The starting design is a 122-residue nanobody that sits against a largely helical face of an antibiotic biosynthesis monooxygenase from a Polyangiaceae bacterium. All structures and binding effects here are computed, and would need experiments to confirm them.

Target sequence: MIEIQVVAKFAIKDGNLDEFKRVANEAMAIVREKEAGTLAYDWYFDDENTTCVVIQRYSSPAALLHHIRHVSGHLAELSKLASRSIEVYGIIPPELAEIIAPFGAKIFVPQLWLERQAV

Starting nanobody: QVQLVESGGGSAQPGGSLRLSCAVSGSIFDIVLRGWFRQAPGKQRELVARIFVDNGYRNYADSVKGRFTISRDNGWNTVYLQSNSLKPEDSAVYYCNVYLYTSEGSPITAYWGQGTQVTVSS

Structure prediction before any mutation:
């Protein structure tokens, strides 16, 4: 019903780039195979390959839950390889907020948005 | 409908152990996540440990890593928290919980037990 956007930022620890990319590729493979509700899962690296930003869009709170259910172990592995921050944008049911809190997610609620009608 | 009953709380000395149990009645097939939280007086409720039903992945609070272990029976009727090397700061009311999700478009629903007291002497 209401889309959820997530921005995850990783500062990759020295020497961990290859393992970070391996885990990222495993998570992407799962998303491609199993997650029709993950509408965007885009991984960006800076020129030095020291910072990675992941731009994510989920069709619903349930889609975000499904993603967490699939990749919770990968998320833990990435947090050993990099320091991270997570920002979640949208209206988050209290139960999902409890589920994402251990990841250190900061939740931002919509106030103003642009909406264009399809023609 | 799901009901949860905790047991196994009580008193322990520092360095001791307790095993908490959470029996689940009702439909277990829609449960996606099982957890243990605790709340000490004057503090907010905090996650202690959880287990994802689909893949068995476990999370632990940093304060209990290496000391506490979440586990379950083969049928997912009971979830356990083996609490070793107990410290006075582990004293709290411990609550088990589950999260349910049935289908696309339905809400995520949580159920909580009544709580069981753990007291570690100082």
């Amino acid at each position: 019903m209401i889309e959820i956007q997530v921005v995850a930022k990783f500062a990759i620890k020295d020497g961990n780039l290859d393992e970070f990319k391996r885990v990222a590729n495993e998570a992407m493979a799962i998303v491609r195979e199993k997650e029709a509700g993950t509408l965007a899962y885009d991984w960006y690296f800076d020129d030095e390959n020291t910072t990675c930003v992941v731009i994510q869009r989920y069709s619903s709170p349930a889609a975000l839950l499904h993603h967490i259910r699939h990749v919770s172990g990968h998320l833990a592995e990435l947090s050993k390889l990099a320091s991270r921050s997570i920002e979640v944008y949208g209206i988050i049911p209290p139960e999902l907020a409890e589920i994402i809190a251990p990841f250190g997610a900061k939740i931002f609620v919509p106030q103003l948005w642009l909406e264009r009608q399809a023609v | 409908q799901v009901q949860l009953v905790e047991s196994g709380g009580g008193s322990a000395q520092p360095g001791g152990s307790l095993r908490l149990s959470c029996a689940v009645s009702g439909s277990i097939f829609d449960i996606v996540l099982r957890g243990w939280f605790r709340q000490a007086p004057g503090k907010q409720r905090e996650l202690v440990a959880r287990i994802f039903v689909d893949n068995g992945y476990r999370n632990y609070a940093d304060s209990v890593k290496g000391r506490f272990t979440i586990s379950r029976d083969n049928g997912w009727n009971t979830v356990y928290l083996q609490s070793n090397s107990l410290k006075p700061e582990d004293s709290a009311v411990y609550y088990c919980n589950v999260y349910l999700y049935t289908s696309e478009g339905s809400p995520i629903t949580a159920y909580w037990g009544q709580g069981t007291q753990v007291t570690v002497s100082s």

Numbering runs sequentially along each chain, not by an antibody scheme. In CDR1, Val32 meets target Arg69 and Leu33 meets target Ile99. In CDR2, Asp54 forms a salt bridge with that arginine, Phe52 and Tyr57 cover the surface around target Ser72, and Arg50 joins framework Leu47 at target Pro102. CDR3 lays Tyr99, Tyr101 and Ile108 across the helices bearing target Leu65 and Glu95. Each mutant is made from, and compared with, the best design so far, called the template.

Predicted binding strength for the Y99W/I108G mutant is far below that of the starting template. Binder Tyr99 had hydrogen-bonded to target Glu98, and binder Ile108 had rested against target Leu65, Glu95 and Leu96. The mutant cannot be placed reliably, and either the bulkier ring or the missing side chain could be responsible.

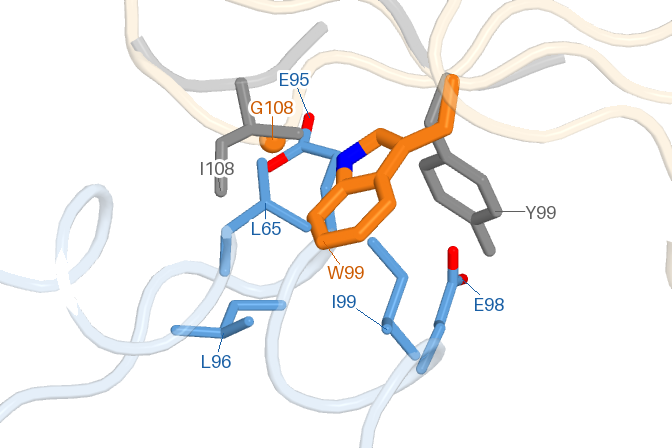
Y99W/I108G laid onto the template's pose, with old side chains gray, new ones orange, and target Leu65, Glu95, Leu96, Glu98 and Ile99 blue. The close-ups each come from a single predicted structure, whose polar contacts are dashed; only those that persist from model to model count as bonds in the text.

The computed outcome of Y101I is a large improvement, and this mutant becomes the template. Isoleucine touches target Ala62, Leu65 and His66, just as tyrosine did. Elsewhere, binder Val32 reaches target Leu65, and binder Glu104 gains hydrogen bonds with target Gly37 and Ser60. The smaller side chain may let the neighboring loops settle closer.

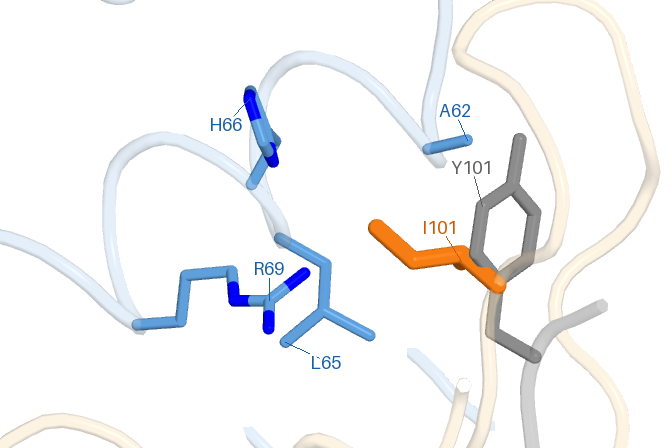
Y101I beside target Ala62, Leu65, His66 and Arg69.

As I read the prediction, Y99S is a large loss for binding. No dependable pose emerges. Serine keeps a hydroxyl, but is probably too short to reach target Glu98 or to cover target Glu95 and Ile99 as the ring does.

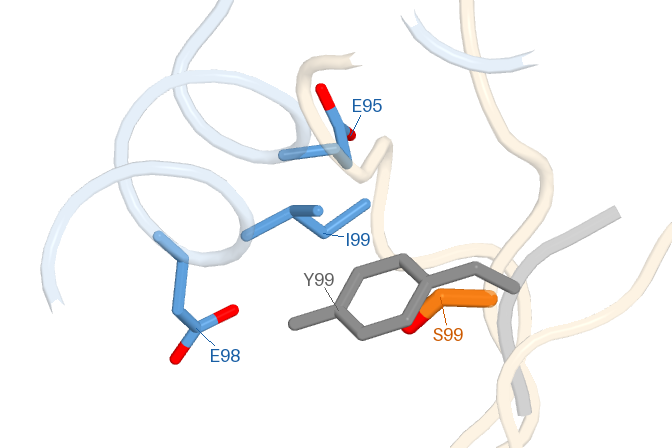
Y99S laid onto the template's pose, near target Glu95, Glu98 and Ile99.

Per the model, R50Y probably leaves affinity about where it is. Tyrosine preserves arginine's hydrogen bond to the target Ile99 backbone and its contact with target Pro102, and also leans on Ile99. Several added contacts nearby bring no net benefit, so the template keeps Arg50.

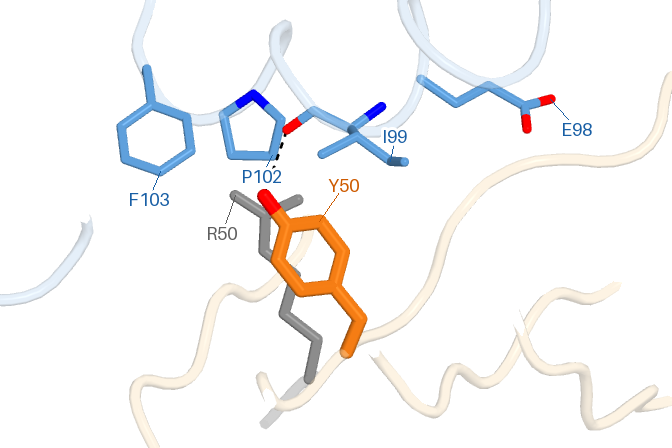
R50Y with target Glu98, Ile99, Pro102 and Phe103.

D54E/N55R, applied to the template, yields a much looser binder in the prediction. Binder Glu54 still pairs with target Arg69 and adds a salt bridge to target Lys34. Binder residue 55 trades its hydrogen bond with target Ser72 for one to the target His70 backbone, and brings a positive charge near Lys34. Repulsion is a plausible cause, though the edits are not tested separately.

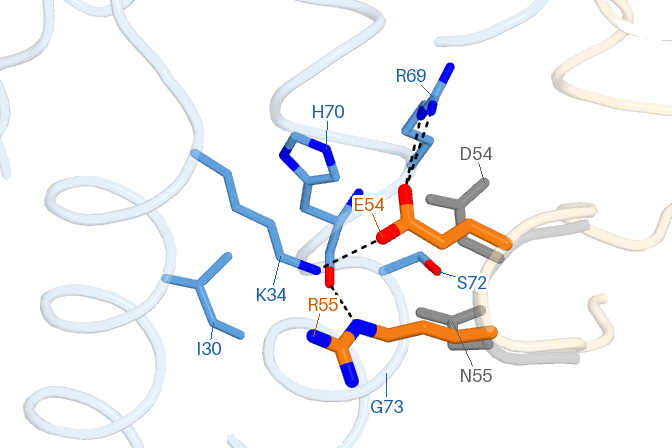
D54E/N55R among target Lys34, Arg69, His70 and Ser72.

Bearing I108D, the nanobody is expected to bind far less strongly. In the template, Ile108 nestles among target Pro61, Ala62, Leu65, Glu95 and Leu96. The mutant's placement is uncertain, but a carboxylate would likely be unwelcome in a mostly nonpolar patch with an acidic edge.

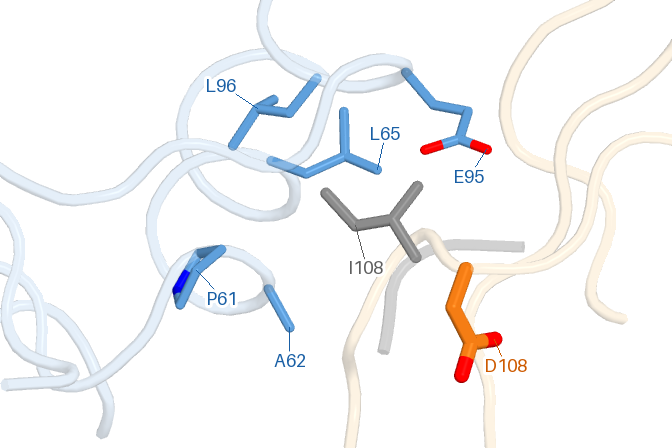
I108D with target Pro61, Ala62, Leu65, Glu95 and Leu96.

Modelled binding strength for L33I seems level with the template, and the edit is not kept. Either isomer supplies a nonpolar contact with target Ile99. Binder Arg50 exchanges its contacts with target Ile99 and Pro102 for a salt bridge to target Glu98, with no evident advantage.

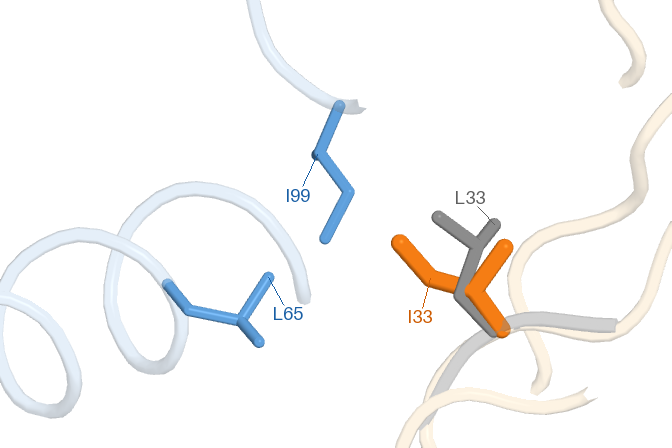
L33I next to target Leu65 and Ile99.

The predicted outcome of V32Y for engaging the target is a large loss. Binder Val32 fits against target Leu65 and Arg69, whereas the mutant has no trustworthy pose. The space may be too tight for an aromatic ring.

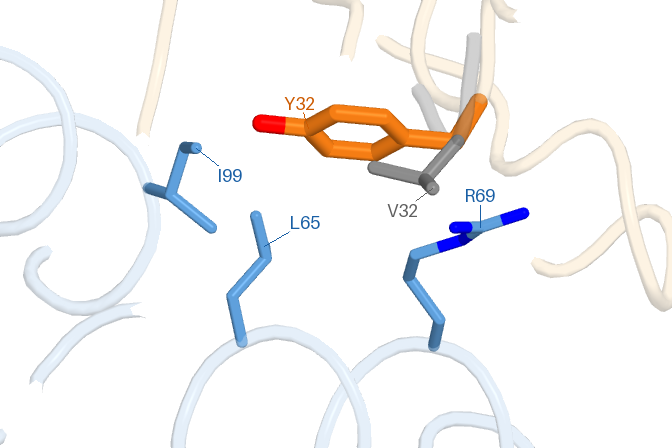
V32Y near target Leu65, Arg69 and Ile99.

The way I see the computed result, V32D is a loss for binding. Aspartate gains a salt bridge with target Arg69 but gives up valine's contact with target Leu65, while binder Arg50 shifts from target Ile99 and Pro102 to Glu98. Taken with V32Y, this suggests that the position favors a compact, nonpolar side chain.

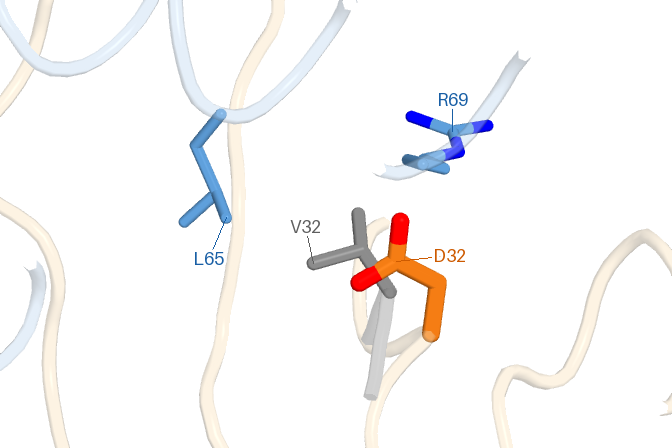
V32D alongside target Leu65 and Arg69.

According to the model, Y99R probably lowers affinity sharply. Arginine keeps tyrosine's contact with target Ile99, replaces the hydrogen bond to target Glu98 with a salt bridge, and bonds to the target Glu95 backbone. These favorable-looking contacts do not explain the loss.

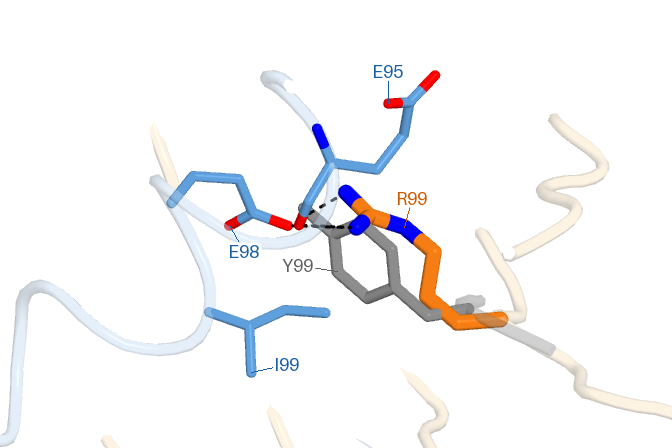
Y99R with target Glu95, Glu98 and Ile99.

Applied to the template, A110R yields a predicted tighter binder and is carried forward alongside Y101I. Alanine only grazes target Glu95, whereas arginine lies along target Glu95 and Glu98 and forms a salt bridge with the latter. A long, positive side chain suits this acidic patch, and here it arrives without sacrificing binder Tyr99.

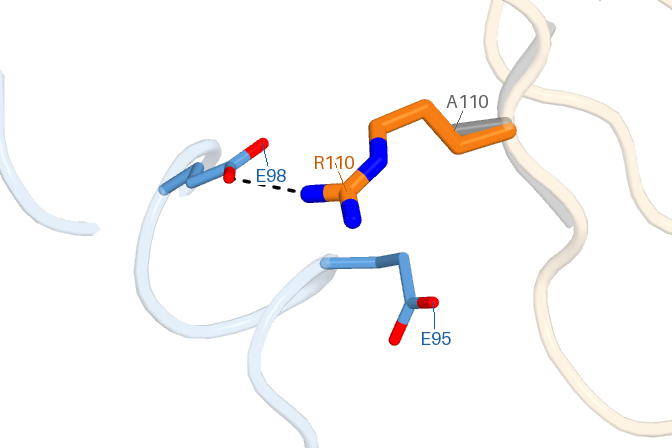
A110R beside target Glu95 and Glu98.

With I108T/R110K, the nanobody is computed to bind less strongly. Smaller and more polar than isoleucine, binder Thr108 merely brushes target Leu65, Glu95 and Ile99. Binder Lys110 retains the salt bridge to target Glu98 without arginine's broader contact, and binder Glu104 loses its hydrogen bonds to the target. Either edit could contribute.

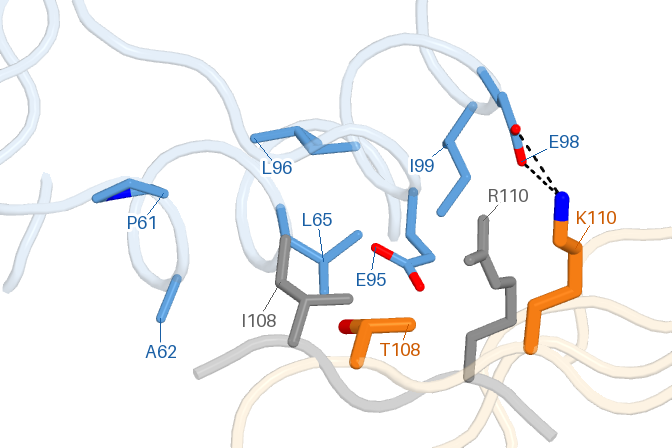
I108T/R110K among target Pro61, Ala62, Leu65, Glu95, Leu96, Glu98 and Ile99.

Predicted binding strength for R110K alone is also lower than for the template. Lysine still touches target Glu95 and pairs with target Glu98, but no longer lies snugly against the latter. Charge alone seems insufficient, and arginine's broad, flat guanidinium group may supply the better fit.

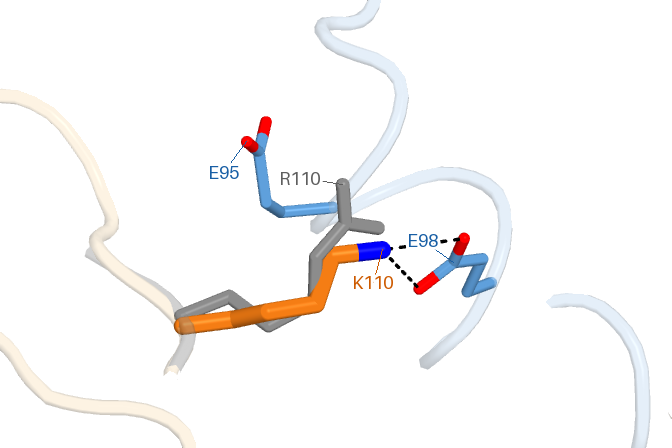
R110K beside target Glu95 and Glu98.

The modelled outcome of N59D/I101E is an improvement, and both edits enter the template. Binder Glu101 lets go of target Ala62 but stays against Leu65, hydrogen-bonds to His66 and forms a salt bridge with Arg69. Binder Asp30 and the Ile31 backbone now engage that arginine too, while binder Phe52 trades target Ile68 for Phe103. Binder residue 59, previously without a stable contact, only skims target Pro102. The contacts point toward Glu101, but no mutant isolates its contribution.

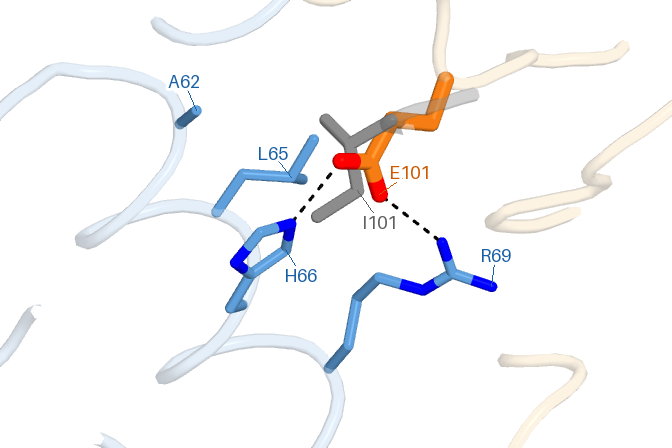
I101E with target Ala62, Leu65, His66 and Arg69.

To my eye, the prediction makes D54F a large loss for binding. Phenylalanine cannot reproduce the salt bridge from binder Asp54 to target Arg69, and it adds considerable bulk. With no credible pose for the mutant, either explanation remains an inference.

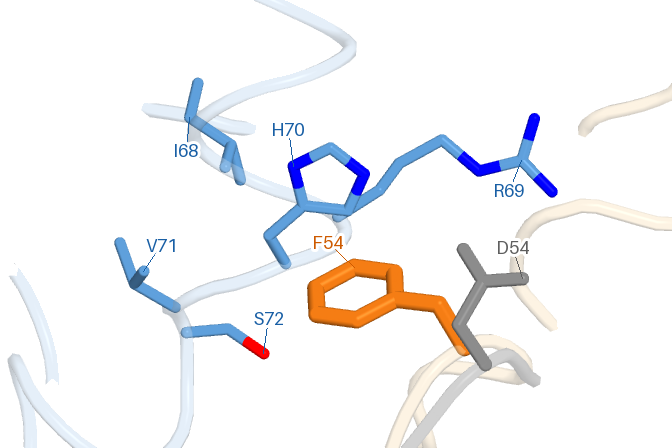
D54F laid onto the template's pose, near target Ile68, Arg69, His70, Val71 and Ser72.

Per the model, V32I/Y99F probably lowers affinity. Binder Phe99 preserves the ring's contacts but lacks the hydroxyl that bonds to target Glu98. Binder Ile32 adds a contact with target Leu65, while binder Glu101 loses its hold on target Leu65 and His66. The missing hydroxyl, crowding by isoleucine, or both could account for the decline.

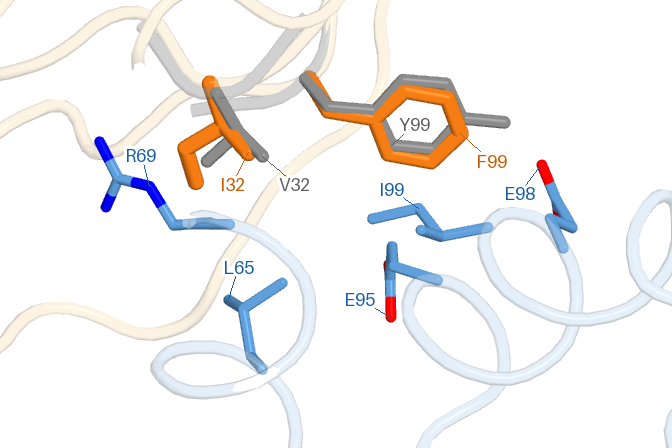
V32I/Y99F with target Leu65, Arg69, Glu95, Glu98 and Ile99.

Y57N, made in the template, is predicted to yield a looser binder. Tyrosine spans target Ser72, Gly73 and Ala76, while asparagine reaches only Gly73, and binder Phe52 parts from target Phe103. Such small target residues probably leave a shallow surface that a broad ring covers well.

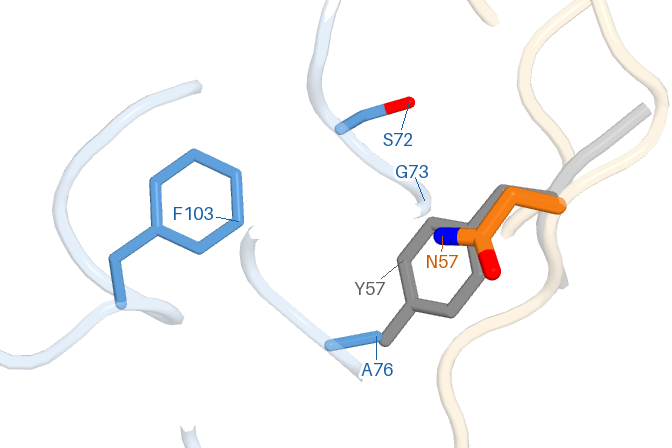
Y57N near target Ser72, Gly73, Ala76 and Phe103.

Carrying D54H, the nanobody is expected to bind much less strongly. Histidine still touches target Arg69, but the salt bridge is gone. The binder's Ile31 backbone also releases that arginine, and binder Glu101 leaves target Leu65 and His66, suggesting that Asp54 helps organize a wider network.

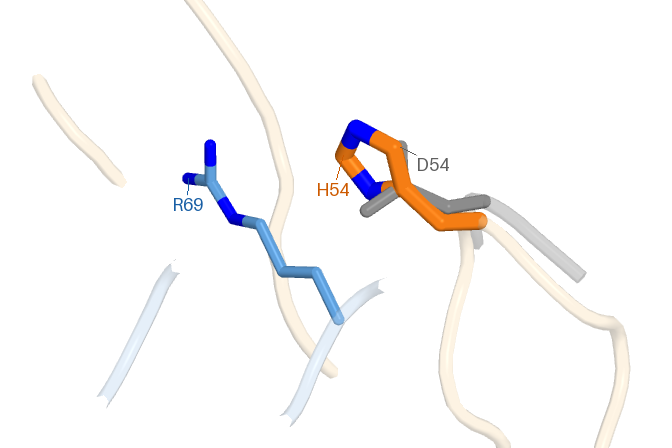
D54H beside target Arg69.

The best design overall is N59D/Y101E/A110R relative to the starting nanobody. It is predicted to bind far better than the start, and its interface is modelled with confidence.

Final nanobody: QVQLVESGGGSAQPGGSLRLSCAVSGSIFDIVLRGWFRQAPGKQRELVARIFVDNGYRDYADSVKGRFTISRDNGWNTVYLQSNSLKPEDSAVYYCNVYLETSEGSPITRYWGQGTQVTVSS

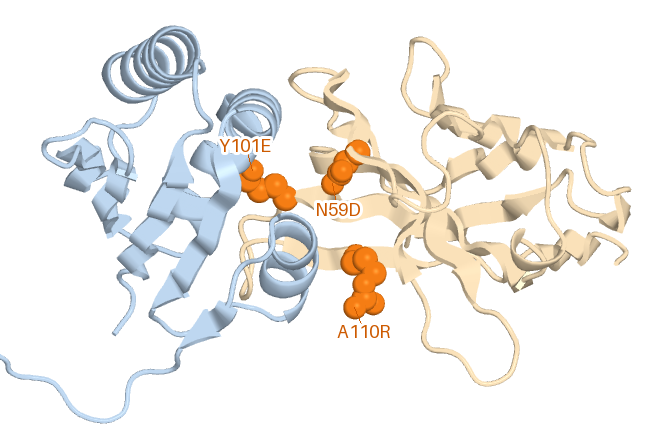
The whole final complex, with the target pale blue, the binder pale orange, and side chains that differ from the start as orange spheres.

The predictions favor a binder that complements two charged sites on the target while covering the nonpolar surface between them. Target Arg69 is best served by acidic partners: binder Asp30, Asp54 and Glu101, the last introduced together with Asp59. At target Glu95 and Glu98, the preference is for tyrosine at binder position 99 and arginine, over lysine or alanine, at 110. Around target Leu65 and Ile99, the binder does best with aliphatic side chains: compact valine at 32, leucine or isoleucine at 33, and isoleucine at 108. The ring of binder Tyr57 is worth keeping over target Gly73, while binder position 50 accepts arginine or tyrosine.

On the binder, the predictions disfavor replacing Asp54 or Tyr99, adding bulk or negative charge at 32, making 108 small or polar, and returning to tyrosine at 101. A positive charge near target Lys34 is also suspect. A new salt bridge is no guarantee of better predicted binding, as V32D and Y99R show, when it costs a side chain that already fits.